# A minibinder against a Flavobacteriales DUF6998 protein

The starting design is a helical minibinder of 63 residues that lays its third helix against the C-terminal region of its target, a DUF6998 domain-containing protein from Flavobacteriales. Nothing here is measured in a laboratory: both the structures and the effects of substitutions are computed.

Target sequence: MKAEELQQTIRELWGIVRKLEDNYKKDNRKFTVDGHLLGSIGEVYAKEKFNLELLKNSEKRHDAIDPATNKKYQIKITQRNKVGLSSEPDNLIVIKIKESGLPVISYKGCGKIVWESIKHKKGKQKFISINQLSVLKQNV

Starting binder sequence: NPSEEYKKYLIDHVKSGKFQGFSKETQIRILQAEYVNALEEKAEGKDNGYDPELLEELIKALQ

The predicted pose of the binder on its target:
């Protein structure tokens, strides 16, 4: 599936989710795309957009490799304003999905600079905001 | 206590060259990203011990 077709499929999925939320609003139920589904959407979108090869699930720090450069990427996706890292990736892709289902590339680049800015934070999961990533993206 | 640990971390990394392998420009960007984080935490009403004044001083010291 080409990246443009995949983007349209993702937007259609968000449309279905929104329809469920609207029809059951008074029941206070959540239909949020999260977990494995959201993670897999992020990985396949990055794969198609950047011509990456997805790594086996046994790979611990990285989700994909670029066969043209041999660079490994960890792929993060969020519907919020922050993403969490538990280790330093070689390279990082961060995708924000807008409320419409539109995926936006918030960061693509070196993982070391990102990890260096957050590794001091308390806890195993260390969070970085979309705004912080924007600052680190510049002049990399 | 957490704010002391964070301040020591920043000072040690700037003074010790723990940011080894980064250019001066890249070290400044890391501190600027920390400054953005400090402002965001303050705007959310969180007190996690971030110090925007210290971050500004360290940025100036690298320039």

The binder's Phe19, Phe22, Thr26 and Ile30 gather around a target helix carrying Lys112, Ile113, Glu116 and Ser117. In the target loop that follows, His120 meets the binder's Tyr6 and Tyr9 and forms a hydrogen bond with its Glu34. Farther along binder helix 3, Ala33, Val36, Asn37 and Glu40 cover a largely polar target patch around Gln132.

Each mutant is made from the running best, initially this design, and compared with it. Below, residues numbered up to 63 are the binder's, and higher numbers are the target's.

## 1. Ile30Val and Lys46His

Together, Ile30Val and Lys46His are predicted to be damaging. Ile30, on helix 3, nestles among the target's Ile113, Glu116 and Ser117, and valine would fill that space with one carbon fewer. Histidine at loop position 46 might ease repulsion from the target's Lys82, but the mutant cannot be placed reliably, and the two effects cannot be separated.

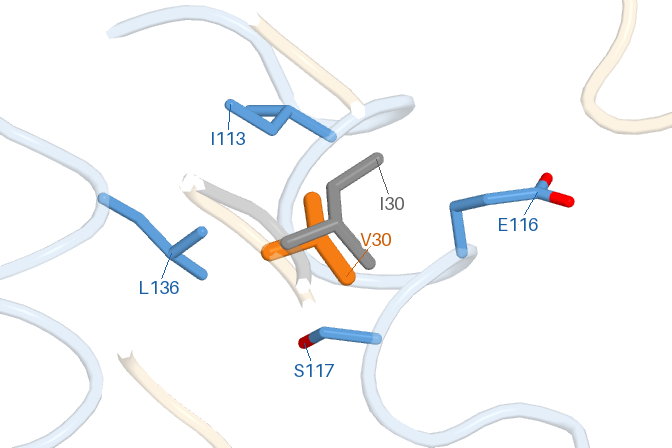
Ile30Val beside target Ile113, Glu116, Ser117 and Leu136, with the old side chain gray, the new one orange and target residues blue. Each close-up shows one of several predicted models, with close polar atoms joined by dashes; the description keeps to bonds found in a majority of the models.

## 2. Phe22Leu and Glu34Asp

With Phe22Leu and Glu34Asp, predicted binding is reduced. Phe22 reaches from a loop onto the target's Lys112, Ile113 and Glu116, while Glu34 hydrogen-bonds to its His120. Both substitutions keep the general chemistry but shrink the side chain, so lost reach is a plausible cause, although no dependable complex emerges to show it.

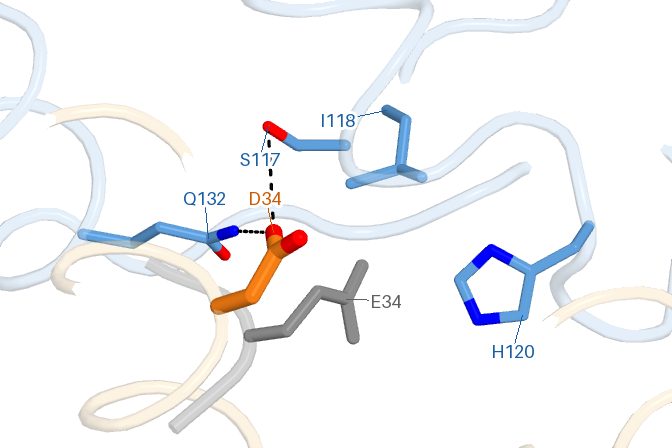
Glu34Asp with target Ser117, Ile118, His120 and Gln132.

## 3. Tyr50Asp

Tyr50Asp is expected to hurt. This loop tyrosine only grazes the target's His120 and Lys121, yet with aspartate the binder's position becomes uncertain. The ring may support the loop or the edge of the interface in a way that a small, charged side chain cannot.

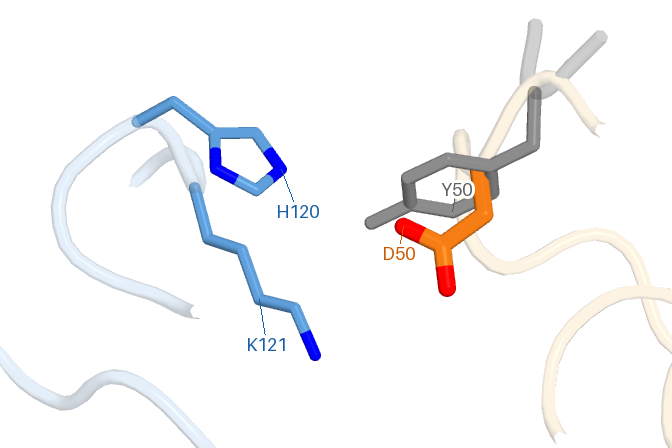
Tyr50Asp near target His120 and Lys121.

## 4. His13Phe and Lys18Arg

The combination of His13Phe and Lys18Arg reduces predicted binding. His13 on helix 1 and Lys18 on helix 2 both lie at the fringe of the target's Glu116. Phenylalanine offers that carboxylate no hydrogen bond, while arginine keeps the positive charge in a different shape. Without a trustworthy arrangement for the mutant, either could be responsible.

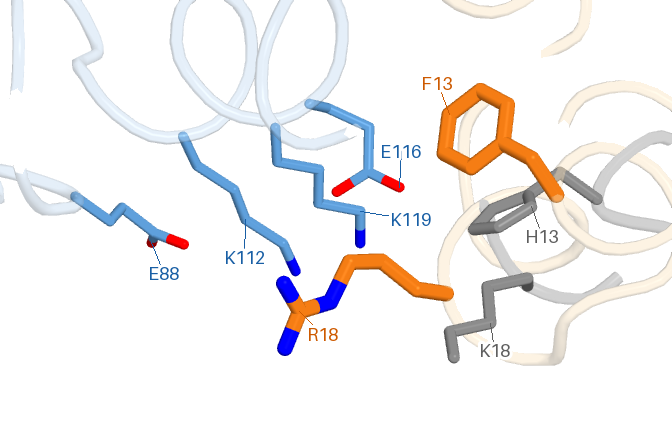
His13Phe and Lys18Arg with target Glu88, Lys112, Glu116 and Lys119.

## 5. Glu34Leu and Asn37Thr

Glu34Leu with Asn37Thr is predicted to be damaging. The original residues, a turn apart on helix 3, hydrogen-bond to the target's His120 and Lys121 respectively. A leucine side chain cannot make such a bond, and threonine is shorter and branched near the backbone. The mutant has no well-defined placement, perhaps because its hold on this loop is weakened.

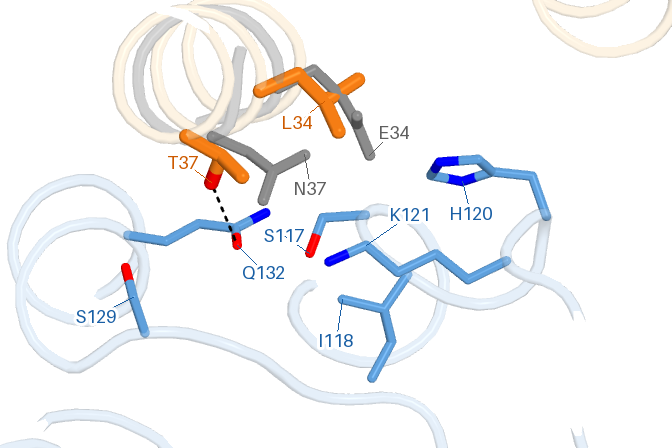
Glu34Leu and Asn37Thr among target Ser117, His120, Lys121 and Gln132.

## 6. Tyr9Thr and Lys46Glu

Introducing Tyr9Thr and Lys46Glu is expected to hurt. Tyr9, on helix 1, rests against the target's His120, and threonine has far less surface to offer. Glutamate at 46 could in principle attract the target's Lys82, but the predicted complex is too uncertain to reveal any such pairing.

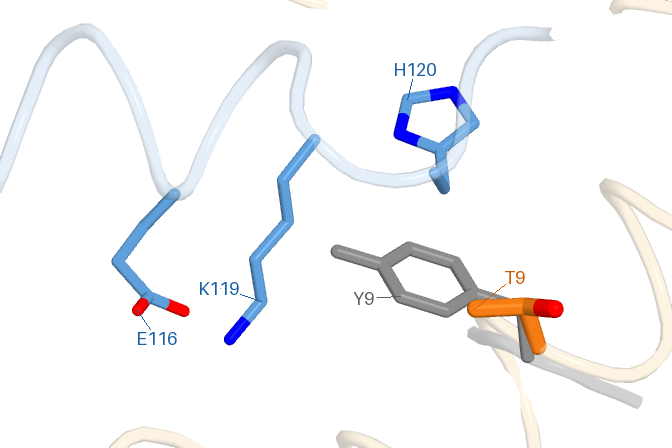
Tyr9Thr beside target Glu116, Lys119 and His120.

## 7. Asn37Ala and Glu40Asn

Predicted binding is reduced by Asn37Ala with Glu40Asn. Asn37 bonds to the target's Lys121 and leans on Gln132, while Glu40 hydrogen-bonds to Ser129 and Asn131. Alanine removes the amide at 37, and asparagine at 40 gives up both length and charge. This probably thins the polar network, though the new contacts cannot be assigned.

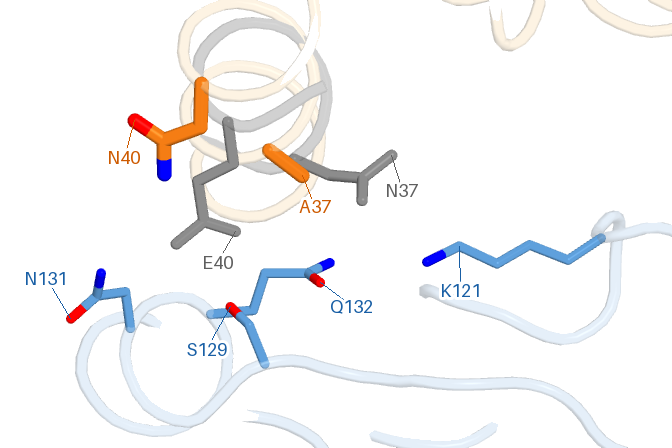
Asn37Ala and Glu40Asn facing target Lys121, Ser129, Asn131 and Gln132.

## 8. Tyr6Leu

Tyr6Leu is predicted to be damaging. Tyr6, on helix 1, lies against the target's His120, and the leucine mutant does not settle convincingly on the target. As this is a single substitution, it suggests that hydrophobicity alone is insufficient here and that a flat ring suits the histidine better.

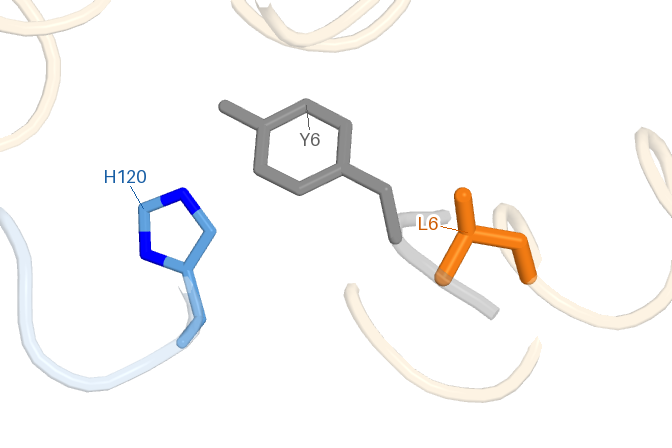
Tyr6Leu next to target His120.

## 9. Phe22Asp and Lys46Trp

The mutant carrying Phe22Asp and Lys46Trp has reduced predicted binding. Aspartate removes the ring that covers the target helix and would bring negative charge near Glu116. Tryptophan removes the positive charge near the target's Lys82 but adds considerable bulk. The mode of binding is unresolved, so neither substitution can be singled out.

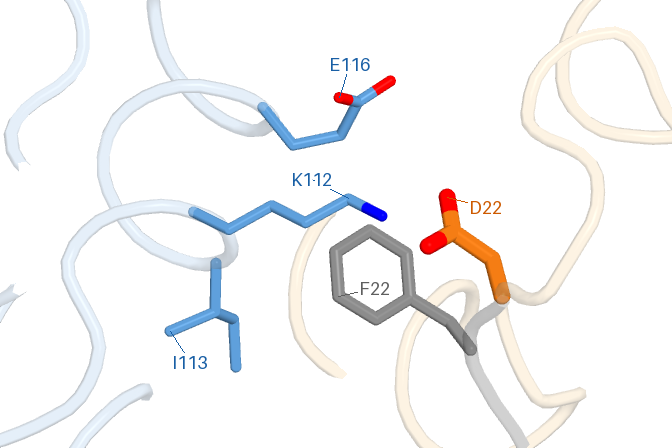
Phe22Asp with target Lys112, Ile113 and Glu116.

## 10. Asn37Asp and Glu44Asp

Asn37Asp and Glu44Asp together are expected to hurt. Aspartate might seem a natural partner for the target's Lys121, but it lacks the neutral amide that Asn37 lays against Gln132. Glu44, on helix 3, only brushes the target's Asn81 and Lys82, and shortening it could put them out of reach. Both explanations are tentative, since the mutant's geometry is unreliable.

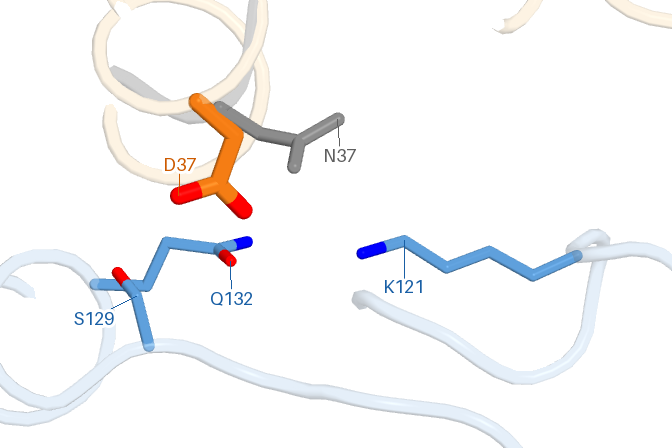
Asn37Asp beside target Lys121, Ser129 and Gln132.

## 11. Tyr9Thr and Ala33Tyr

Pairing Tyr9Thr with Ala33Tyr is predicted to be damaging. Ala33 sits close against the target's Val135 and Leu136, with its backbone hydrogen-bonded to Gln132, so a tyrosine probably has little room. The mutant also loses the Tyr9 ring beside His120, and either change could account for its poorly defined placement.

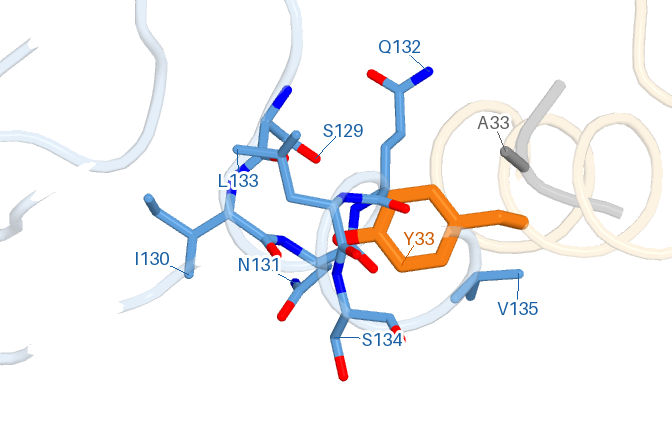
Ala33Tyr against the target stretch from Ser129 to Val135.

## 12. His13Lys and Thr26Ile

His13Lys with Thr26Ile is predicted to be strongly advantageous. Where histidine hardly reaches the target's Glu116, Lys13 lies along it, forms a salt bridge with its carboxylate and hydrogen-bonds to its backbone. A long, flexible, positive side chain is well suited to this acid.

Ile26 contacts the target's Ile113, as threonine does, and the hydrogen bond from Glu34 to His120 disappears. The new contacts point toward Lys13, although the pair does not isolate it. Both substitutions are carried forward in the new running best.

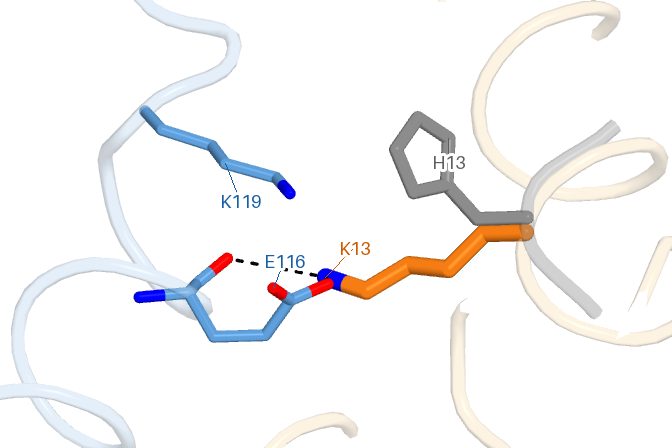
His13Lys with target Glu116 and Lys119.

## 13. Lys42Ile and Asn48Glu

Lys42Ile and Asn48Glu are predicted to be tolerated, with binding about unchanged. Position 42, on helix 3, has no persistent contact with the target as either residue. In the loop, Glu48 just reaches the target's Lys122, and elsewhere the binder's Glu41 gains a salt bridge to Lys82. These additions bring no net advantage, and neither substitution is kept.

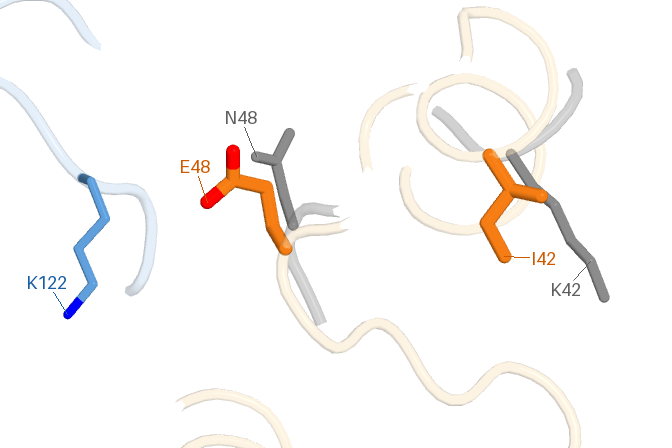
Lys42Ile and Asn48Glu, shown with target Lys122.

## 14. Asn48Glu

On its own, Asn48Glu greatly reduces predicted binding. Asn48 has no lasting contact to lose, and the mutant cannot be positioned with confidence, so the contacts do not explain this. Comparison with the previous mutant suggests that Lys42Ile somehow offsets the glutamate.

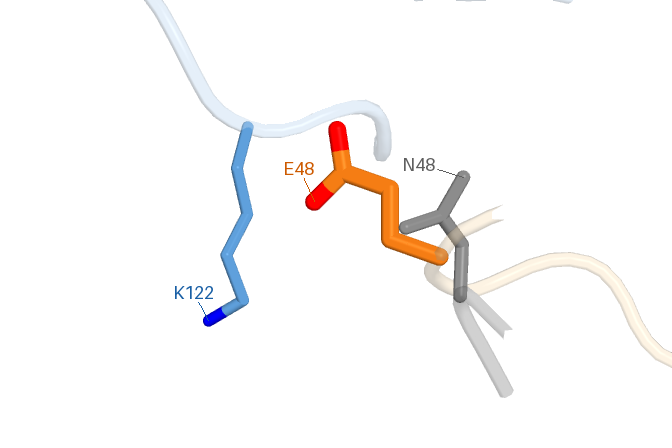
Asn48Glu, shown with target Lys122.

## 15. Ser3Asn and Ile26Thr

Ser3Asn, together with the reversion Ile26Thr, is expected to help. Position 3, early in helix 1, makes no sustained contact before or after, and position 26 stays against the target's Ile113. Elsewhere, Tyr50 now settles onto the target's His120, which may contribute. This mutant becomes the running best. Isoleucine at 26 appears dispensable, which strengthens the case for Lys13 in the earlier gain.

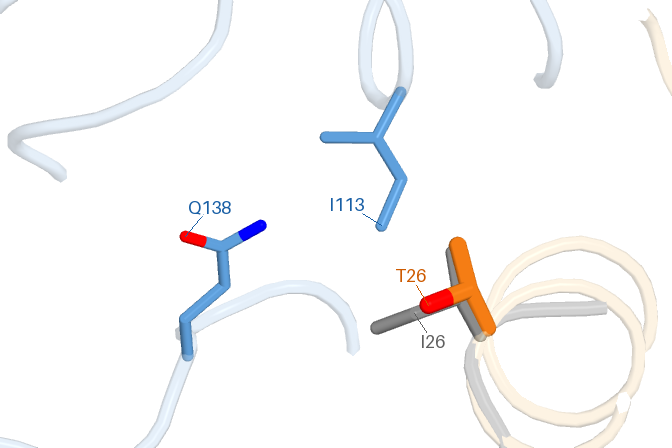
Ile26Thr with target Ile113 and Gln138.

## 16. Tyr50Asp

In this background, Tyr50Asp is predicted to be severely damaging. The tyrosine rests on the target's His120, whereas aspartate keeps no regular contact. The binder also loses the salt bridge from Glu5 to Lys122 and the hydrogen bond from Arg29 to the backbone of Lys137, although Ala33 gains contact with Gln132. Taken with mutant 3, this suggests that the ring helps seat the binder as a whole.

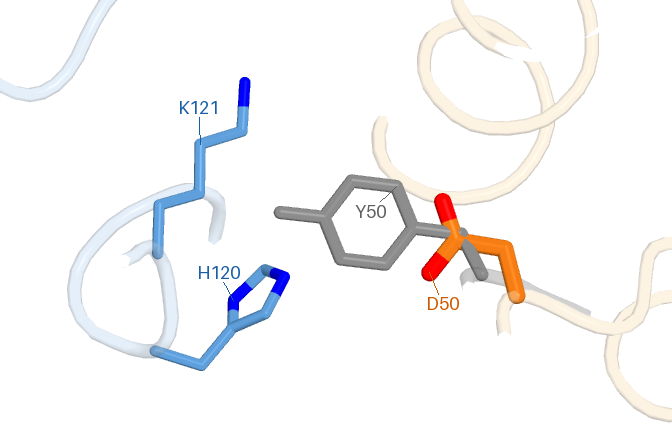
Tyr50Asp alongside target His120 and Lys121.

## 17. Glu34Phe and Val36Ser

With Glu34Phe and Val36Ser, predicted binding is sharply reduced. In the running best, Glu34 fits against the target's Ser117 and His120, and Val36 against Asn131 and Gln132. Phenylalanine may crowd the first site while serine leaves the second underfilled, but there is no credible mutant complex to distinguish these possibilities.

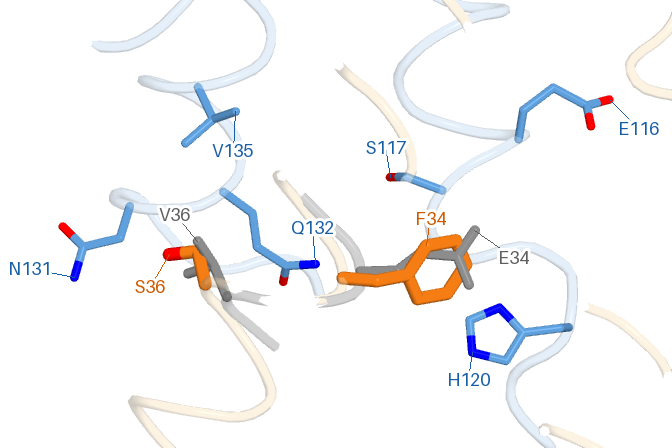
Glu34Phe and Val36Ser with target Ser117, His120, Asn131 and Gln132.

## 18. Asn3Ala

Asn3Ala improves predicted binding and is carried forward. Neither residue engages the target consistently, so direct contacts offer no explanation. Alanine favors helices more than asparagine or serine does, and it may steady helix 1, which presents Tyr6, Tyr9 and Lys13.

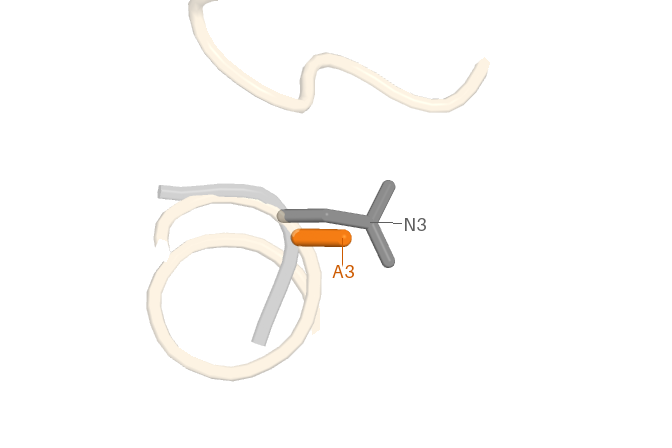
Asn3Ala, with no target residue near enough to be drawn.

## The resulting design

Mutant 18 is the best overall, with a confidently modelled interface and predicted binding far better than at the start. Its net substitutions are just Ser3Ala and His13Lys.

Final binder sequence: NPAEEYKKYLIDKVKSGKFQGFSKETQIRILQAEYVNALEEKAEGKDNGYDPELLEELIKALQ

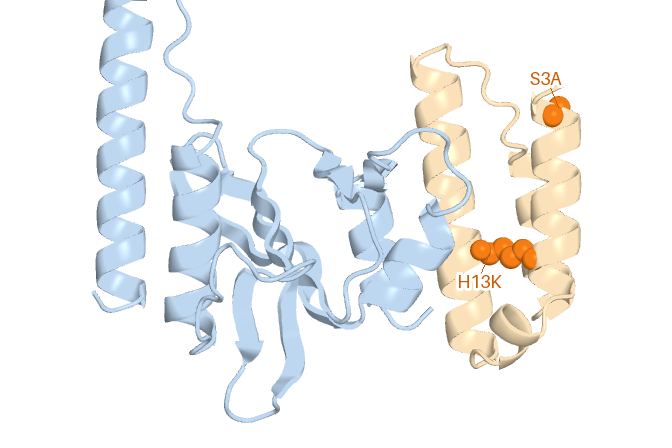
The whole final complex, with the target pale blue, the binder pale orange and the side chains changed by Ser3Ala and His13Lys as orange spheres.

## What this target wants from a binder

On the target helix, the predictions favor positive charge beside hydrophobic cover. The binder's Lys13 and Lys18 form salt bridges with Glu116, while Phe22 and Ile30 supply large nonpolar surfaces. Around the target's His120, they favor aromatic rings at binder positions 6, 9 and 50, with single substitutions supporting 6 and 50.

Along helix 3, the favored pattern is a small Ala33 against the target's Leu136, Glu34 beside Ser117 and His120, and Val36 against Asn131 and Gln132. Asn37 hydrogen-bonds to Lys121, and Glu40 to Ser129 and Asn131. Around this core, the binder's Glu5, Glu41 and Glu44 pair with the target's Lys122, Lys121 and Lys82 respectively. Away from the interface, alanine is preferred at position 3.

The predictions argue against removing the aromatic rings, shortening the contact residues of helix 3, adding bulk at 33 or 34, and introducing Glu48 alone. Much of this evidence comes from paired substitutions, so individual assignments remain tentative. That includes Lys46, which still sits near the target's Lys82: every mutant replacing it has reduced predicted binding, but each also alters a packing residue.